Editing a minibinder against the ribonuclease P protein

The target is the protein component of bacterial ribonuclease P.

Target sequence: MLPAHERLRKTSVFQRAYAARNSVSFGCGTLYVLHRRPPAKPGGKARPEALAKAKVGNQLKLPLVGFSISKKVFKSACKRNRAKRRVREAYRLVKNSFDDNFRQEAAMHRWYALVYVINPTALTLGFTEIASAIRESLVKAGKKFGQKQ

Starting binder, the first template: NNHFAEVLRKQYIAEAREQMQAVKAEYDRKEKAAGSDEDEDRLFGEMVDKMLAIIDEAVAEYDILVGGDADQSQKLRTALVLVAIAVIQ

A model of the two together, with the target as the first chain:
Amino acid sequence: MLPAHERLRKTSVFQRAYAARNSVSFGCGTLYVLHRRPPAKPGGKARPEALAKAKVGNQLKLPLVGFSISKKVFKSACKRNRAKRRVREAYRLVKNSFDDNFRQEAAMHRWYALVYVINPTALTLGFTEIASAIRESLVKAGKKFGQKQ
Amino acid sequence: NNHFAEVLRKQYIAEAREQMQAVKAEYDRKEKAAGSDEDEDRLFGEMVDKMLAIIDEAVAEYDILVGGDADQSQKLRTALVLVAIAVIQ
């Protein structure tokens, strides 16, 4: 289970992630990335809390992660819960598989929230296939949004 | 010494795989007895917690033996993540 400080629960953050339109498709869904706000320009108001959190290393600035699954697409509650669990637990493992070079190039410290929108393909995949798809989603996001902050 | 680090890494991978296989077997038995979606969710999360603990302990020991070489320690961590995923399958 994800630690409480990594669990995305607020509907407003899900909506912000979707509205940002920073997304990548992968084998069993779509990943939306919501970036942290940049520091205020010189002379503007900065939020001290956000700046202080941005200065802390990767372990203290882990993104919130949320998982969305449609009842219209997945009618069985059991299947929805199973798919969500397997994707969540694959993410918990896979996030530990990246080295510092990749994390820097992908600018992973800039990710405020990740939203996984799970499609029905997740029901036909084994755990290894789900984990590979999750890894690919993070690599794609890193390439698409890295270095641009 | 890259050869020393590589040989040692293979030993840690083999030992961790055995531990992870034992954890998987334990949780397969527990999941057979699960009575609800909440129990299944908790048991799966606990299994992954134990896999991550095996990884963290192995990497912490290995890190000391390779003199705090972060690149070598990350190589072991990445390999163990892949082993855990394969065991959970």

Every structure and outcome described here is a model's prediction, and none comes from an experiment.

1. The binder with D37S/D49L/T78Y is predicted to bind less avidly than the template. In the template, binder Asp49 forms a salt bridge with target Arg92, Thr78 hydrogen-bonds to the backbone of target Ser97, and Asp37 only grazes the surface. The variant cannot be placed reliably, so its contacts are unknown. Leucine cannot pair with arginine's charge, which is one plausible cost.

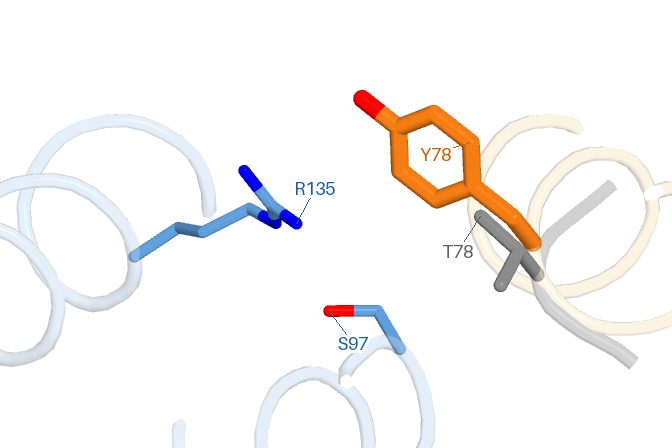
T78Y beside target Ser97 and Arg135, with the old side chain in gray, the new one in orange and target residues in blue. Here and below, any dashes link polar atoms that lie close in one sampled model; the text goes by what most predictions agree on, which may be fewer bonds.

2. For E6R/Q74H, predicted affinity shows no real departure from the template, which is retained. Binder position 6 makes no lasting contact either way. His74 lies against target Phe98 and Asp99 as glutamine does, but lacks its hydrogen bond to the Asn96 backbone. Target Ser97 also loses its hydrogen bond with binder Thr78 and its packing with Val81, so these contacts seem dispensable.

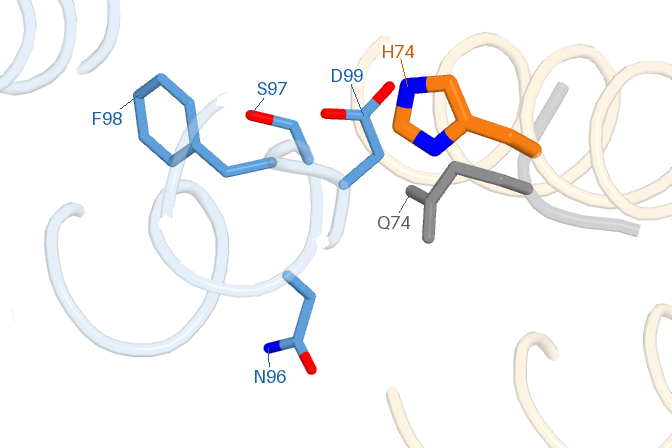
Q74H alongside target Asn96, Ser97, Phe98 and Asp99.

3. E40F/I85L is predicted to be detrimental to binding and is dropped. Binder position 40 stays peripheral, brushing target Arg82 instead of Arg85. Leu85 still meets target Leu93, Phe127 and Ala131, but trades packing against Thr128 for a backbone hydrogen bond. Elsewhere, binder Asp41 loses its salt bridge to target Arg88 and Thr78 its hydrogen bond, perhaps reflecting a shifted fit.

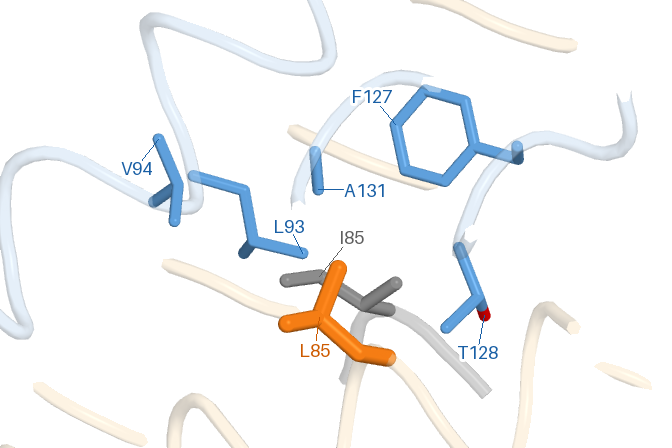
I85L among target Leu93, Val94, Phe127, Thr128 and Ala131.

4. Were the binder to take on D37N/D41S/R77K, the expected result would be about the same binding, so the template stands. Ser41 gives up the salt bridges from Asp41 to target Arg85 and Arg88. Lys77 preserves the contact with target Asn96, and Asn37 remains marginal. Salt bridges compete with water for their charged groups, and these two apparently contribute little.

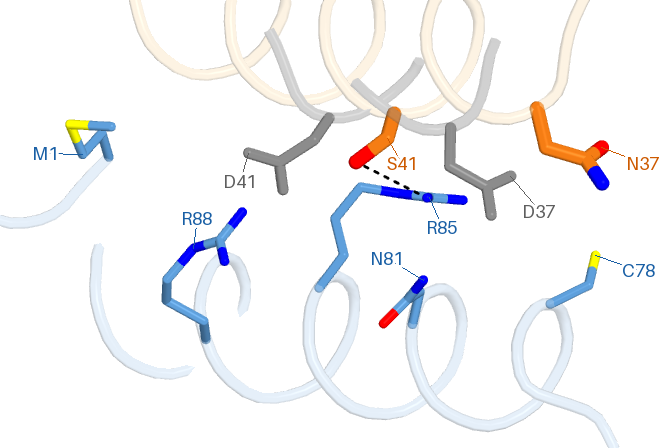
D37N/D41S near target Cys78, Asn81, Arg85 and Arg88.

5. Given F44A/L52F/A84G, the model expects greatly diminished binding, and the edits are discarded. Template Phe44 rests against target Arg85, Glu89 and Phe127, while Leu52 meets target Leu93 and Ala84 skims it. No dependable bound arrangement emerges. Losing a broad aromatic surface, crowding position 52 or loosening a helix with glycine could each be responsible.

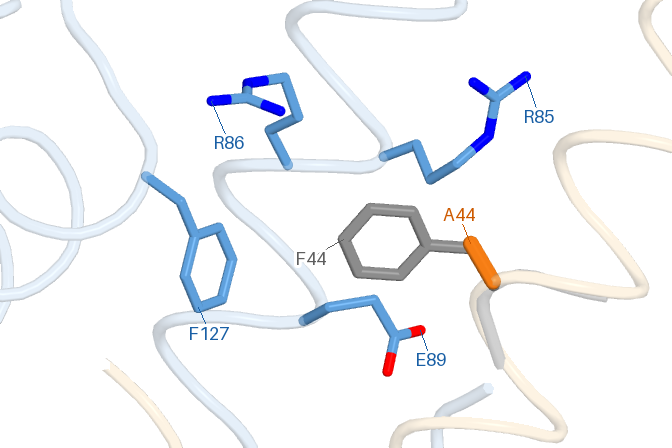
F44A laid onto the template's pose, with target Arg85, Arg86, Glu89 and Phe127.

6. The binder with L52A/Q74F should, by prediction, bind far less avidly than the template. Its placement is uncertain, but alanine offers target Leu93 much less surface than leucine, and phenylalanine brings no polar group to the edge formed by target Asn96 and Asp99. Either edit may matter, and neither is kept.

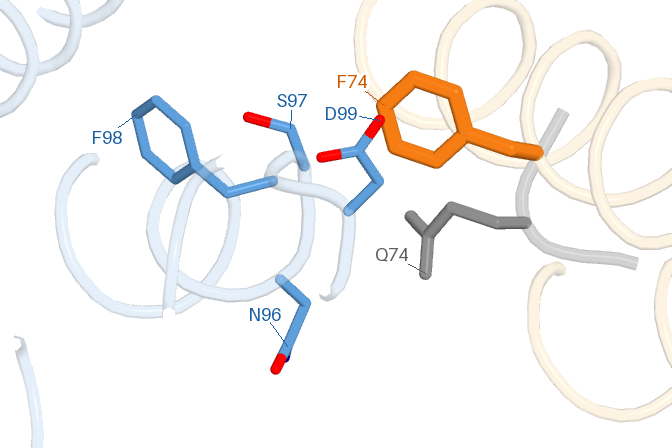
Q74F beside target Asn96, Ser97, Phe98 and Asp99.

7. For G45S/Q74H/Q89N, predicted affinity improves, making this the new template. Binder Gly45 and Gln89 hardly engage the target. Ser45, by contrast, hydrogen-bonds to target Arg92 and the Met1 backbone, and Asn89 to the backbone of target Phe127 and Thr128. His74 behaves as in step 2, which suggests that the gain comes from one or both of the small polar newcomers.

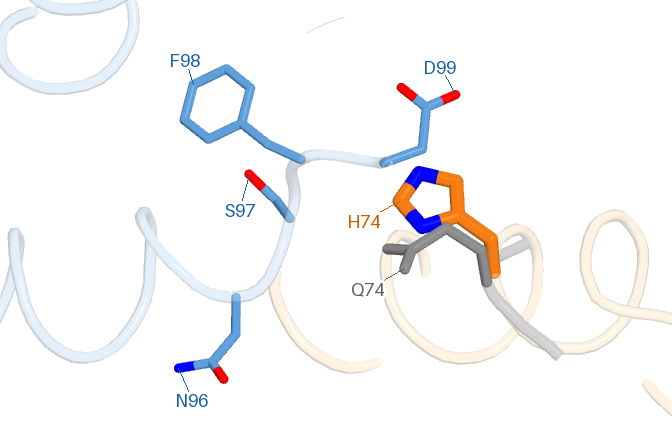
Q74H with the target stretch from Asn96 to Asp99.

8. V48Q/D49Y is likely, in the model, to be highly detrimental to binding, and is set aside. Template Val48 nestles against target Glu89, Arg92 and Leu93, next to the salt bridge from binder Asp49 to Arg92. The variant has no trustworthy pose. Making a compact hydrophobic contact polar while removing the neighbouring charge probably undermines this patch.

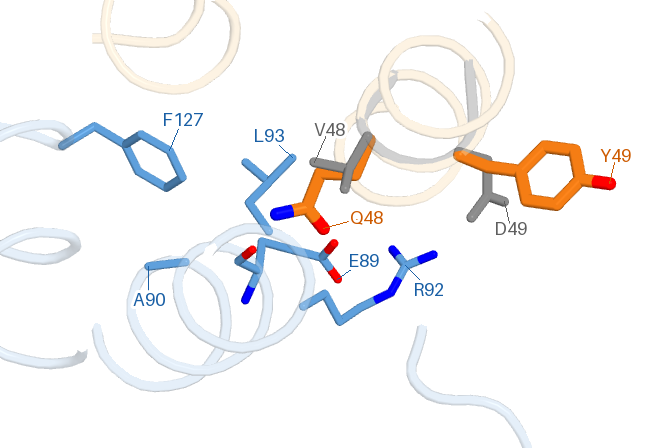
V48Q/D49Y laid onto the template's pose, near target Glu89, Arg92, Leu93 and Phe127.

9. Were the binder to take on D49Q/L52W, the computed result would be a large loss of binding, so the template stays. Glutamine lacks the charge that pairs with target Arg92, and tryptophan is much bulkier than the leucine touching target Leu93. With no reliable complex to inspect, both explanations remain inferences.

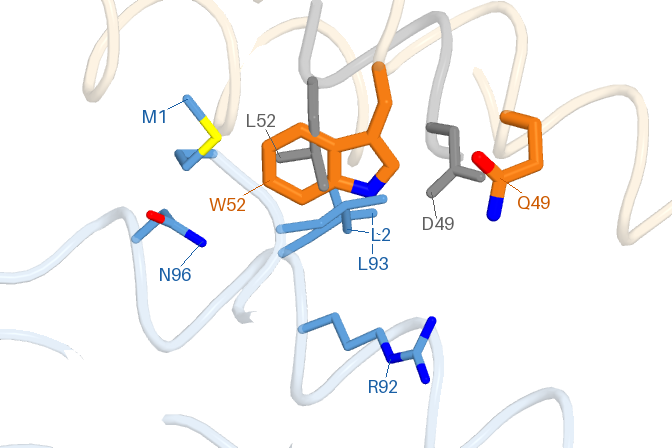
D49Q/L52W near target Met1, Arg92, Leu93 and Asn96.

10. Given L52F/I85M/N89D, the model expects sharply diminished binding, and nothing is carried forward. The bound position is unresolved. Unlike binder Asn89, aspartate has no side-chain hydrogen to donate, which may spoil the bonds to the backbone of target Phe127 and Thr128. The other edits reshape two side chains that meet target Leu93, where hydrophobicity alone may not ensure a fit.

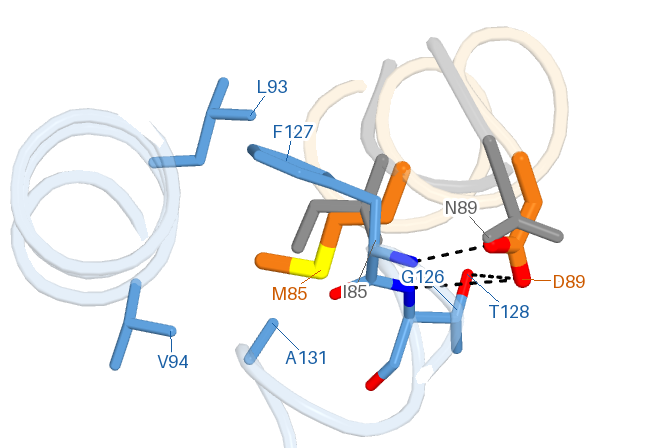
I85M/N89D beside target Leu93, Phe127, Thr128 and Ala131.

11. The binder with D37Y/V48F is expected to bind far less avidly than the template, which is kept. There, binder Asp37 hydrogen-bonds to target Asn81, and Val48 fits against target Glu89, Arg92 and Leu93. The variant finds no convincing placement. An aromatic ring may be too large at position 48, although Tyr37 could share the blame.

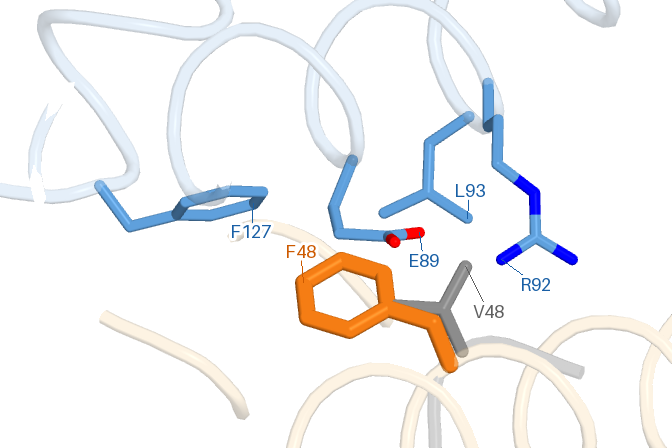
V48F among target Glu89, Arg92, Leu93 and Phe127.

12. For N1S/T78V/V83T, computed affinity rises, and all three edits enter the template. Binder Thr78 by now only brushes target Ser97, whereas the similarly shaped but nonpolar Val78 sits against it. Binder positions 1 and 83 have no persistent target contact. The new packing may help, but this step does not isolate it.

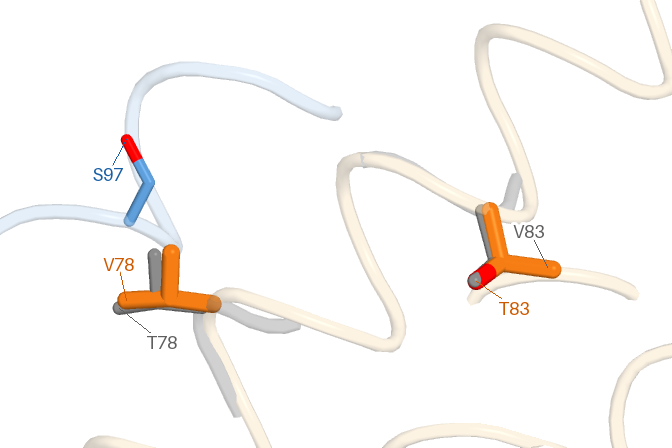
T78V/V83T shown with target Ser97.

13. F44W/L52M/I85T is predicted to be roughly neutral for binding and is not adopted. Trp44 keeps all the partners of Phe44. Met52 moves from target Leu93 to Arg92, and Thr85 also leaves Leu93 while staying against target Phe127 and Ala131. Binder Asp37 gains bonds to target Asn81 and Arg85, possibly offsetting losses such as the hydrogen bond from binder Ser45 to Arg92.

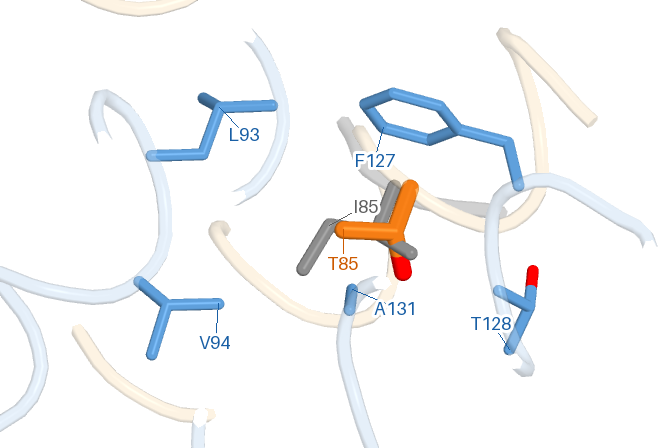
I85T among target Leu93, Val94, Phe127, Thr128 and Ala131.

14. Were the binder to take on E6R/V78R, the modelled result would be improved binding, so both edits are carried forward. Arg78 gives up valine's contact with target Ser97 and approaches target Arg135, normally an unfavorable meeting of like charges. Binder Val81 picks up packing against Ser97, and Arg6 has no stable partner. These contacts do not readily explain the gain.

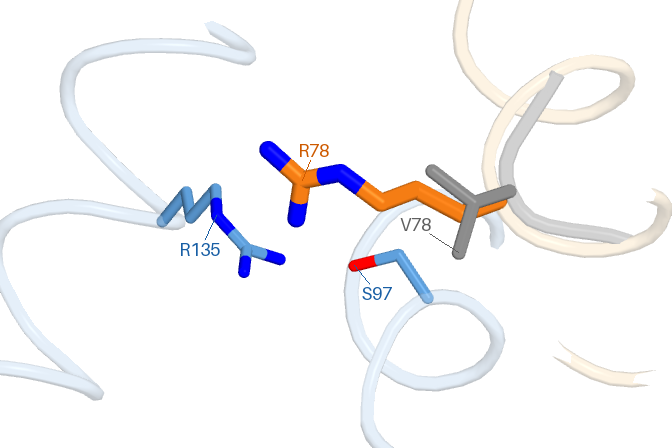
V78R beside target Ser97 and Arg135.

15. Given D37A/H74D, the model expects much weaker binding, and the template is unchanged. Ala37 loses a hydrogen bond to target Asn81 and a salt bridge to Arg85. Asp74 loses histidine's contact with target Phe98 and places a negative charge beside Asp99. Lost attraction and added repulsion could both contribute.

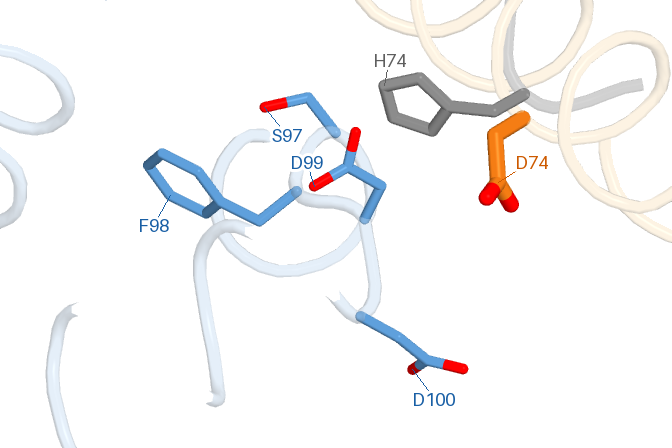
H74D near target Ser97, Phe98, Asp99 and Asp100.

16. The binder with E15A/D63S is predicted to bind more avidly than the template and replaces it. Neither position touches the target consistently, before or after, and binder Arg77 loses its contact with target Asn96. The contacts leave this gain unexplained; removing two negative charges might act through the binder's own fold.

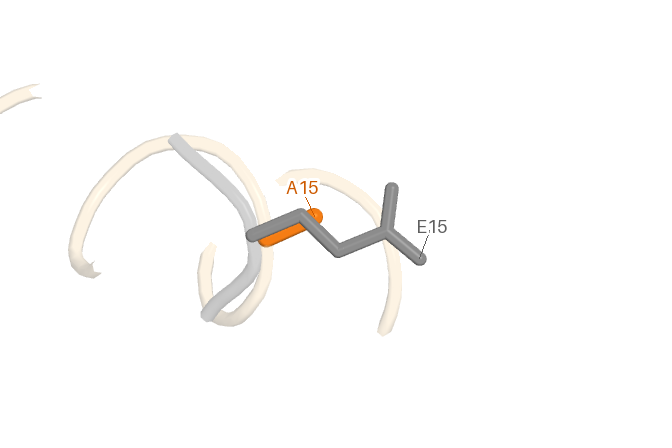
E15A, with no target residue near enough to be drawn.

The best design is the one from step 16, which carries N1S/E6R/E15A/G45S/D63S/Q74H/T78R/V83T/Q89N. It is predicted to bind far better than the starting binder, and its interface is modelled with confidence.

Final sequence: SNHFARVLRKQYIAAAREQMQAVKAEYDRKEKAAGSDEDEDRLFSEMVDKMLAIIDEAVAEYSILVGGDADQSHKLRRALVLTAIAVIN

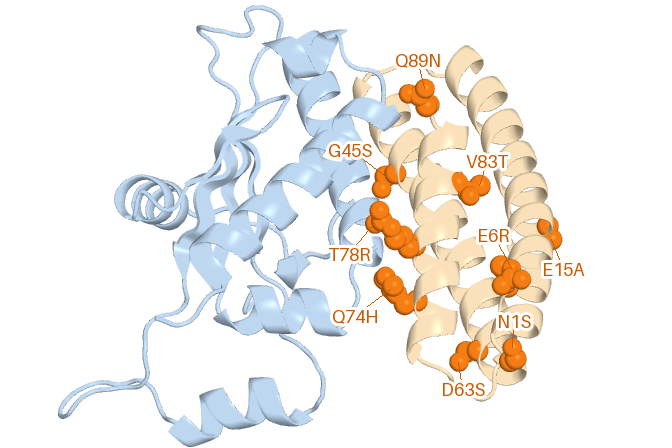
The whole final complex, with the target in pale blue, the binder in pale orange and side chains that differ from the start as orange spheres.

The predictions favor a hydrophobic centre, with binder Phe44, Val48, Leu52, Val81, Ile85 and Ile88 covering target Leu93 and Phe127. An aromatic residue at 44, a compact nonpolar one at 48 and a medium aliphatic one at 52 appear to suit it. Branched isoleucine serves at 85, and Trp44, Met52 and Thr85 are tolerated together.

Around that centre, they favor acidic Asp49 and small, polar Ser45 facing target Arg92, the amide of Asn89 at the backbone of target Phe127 and Thr128, and His74 against target Phe98 and Asp99. Binder Glu40 and Asp41 pair with target Arg85 and Arg88, though Asp41 seems replaceable, and position 78 accepts valine or arginine.

They disfavor removing the ring at binder position 44 or the charge at 49, enlarging 48, placing alanine or an aromatic residue at 52, using leucine or methionine at 85, and putting aspartate at 74 or 89. Each of these edits is tested in company with others, so its individual cost remains an inference.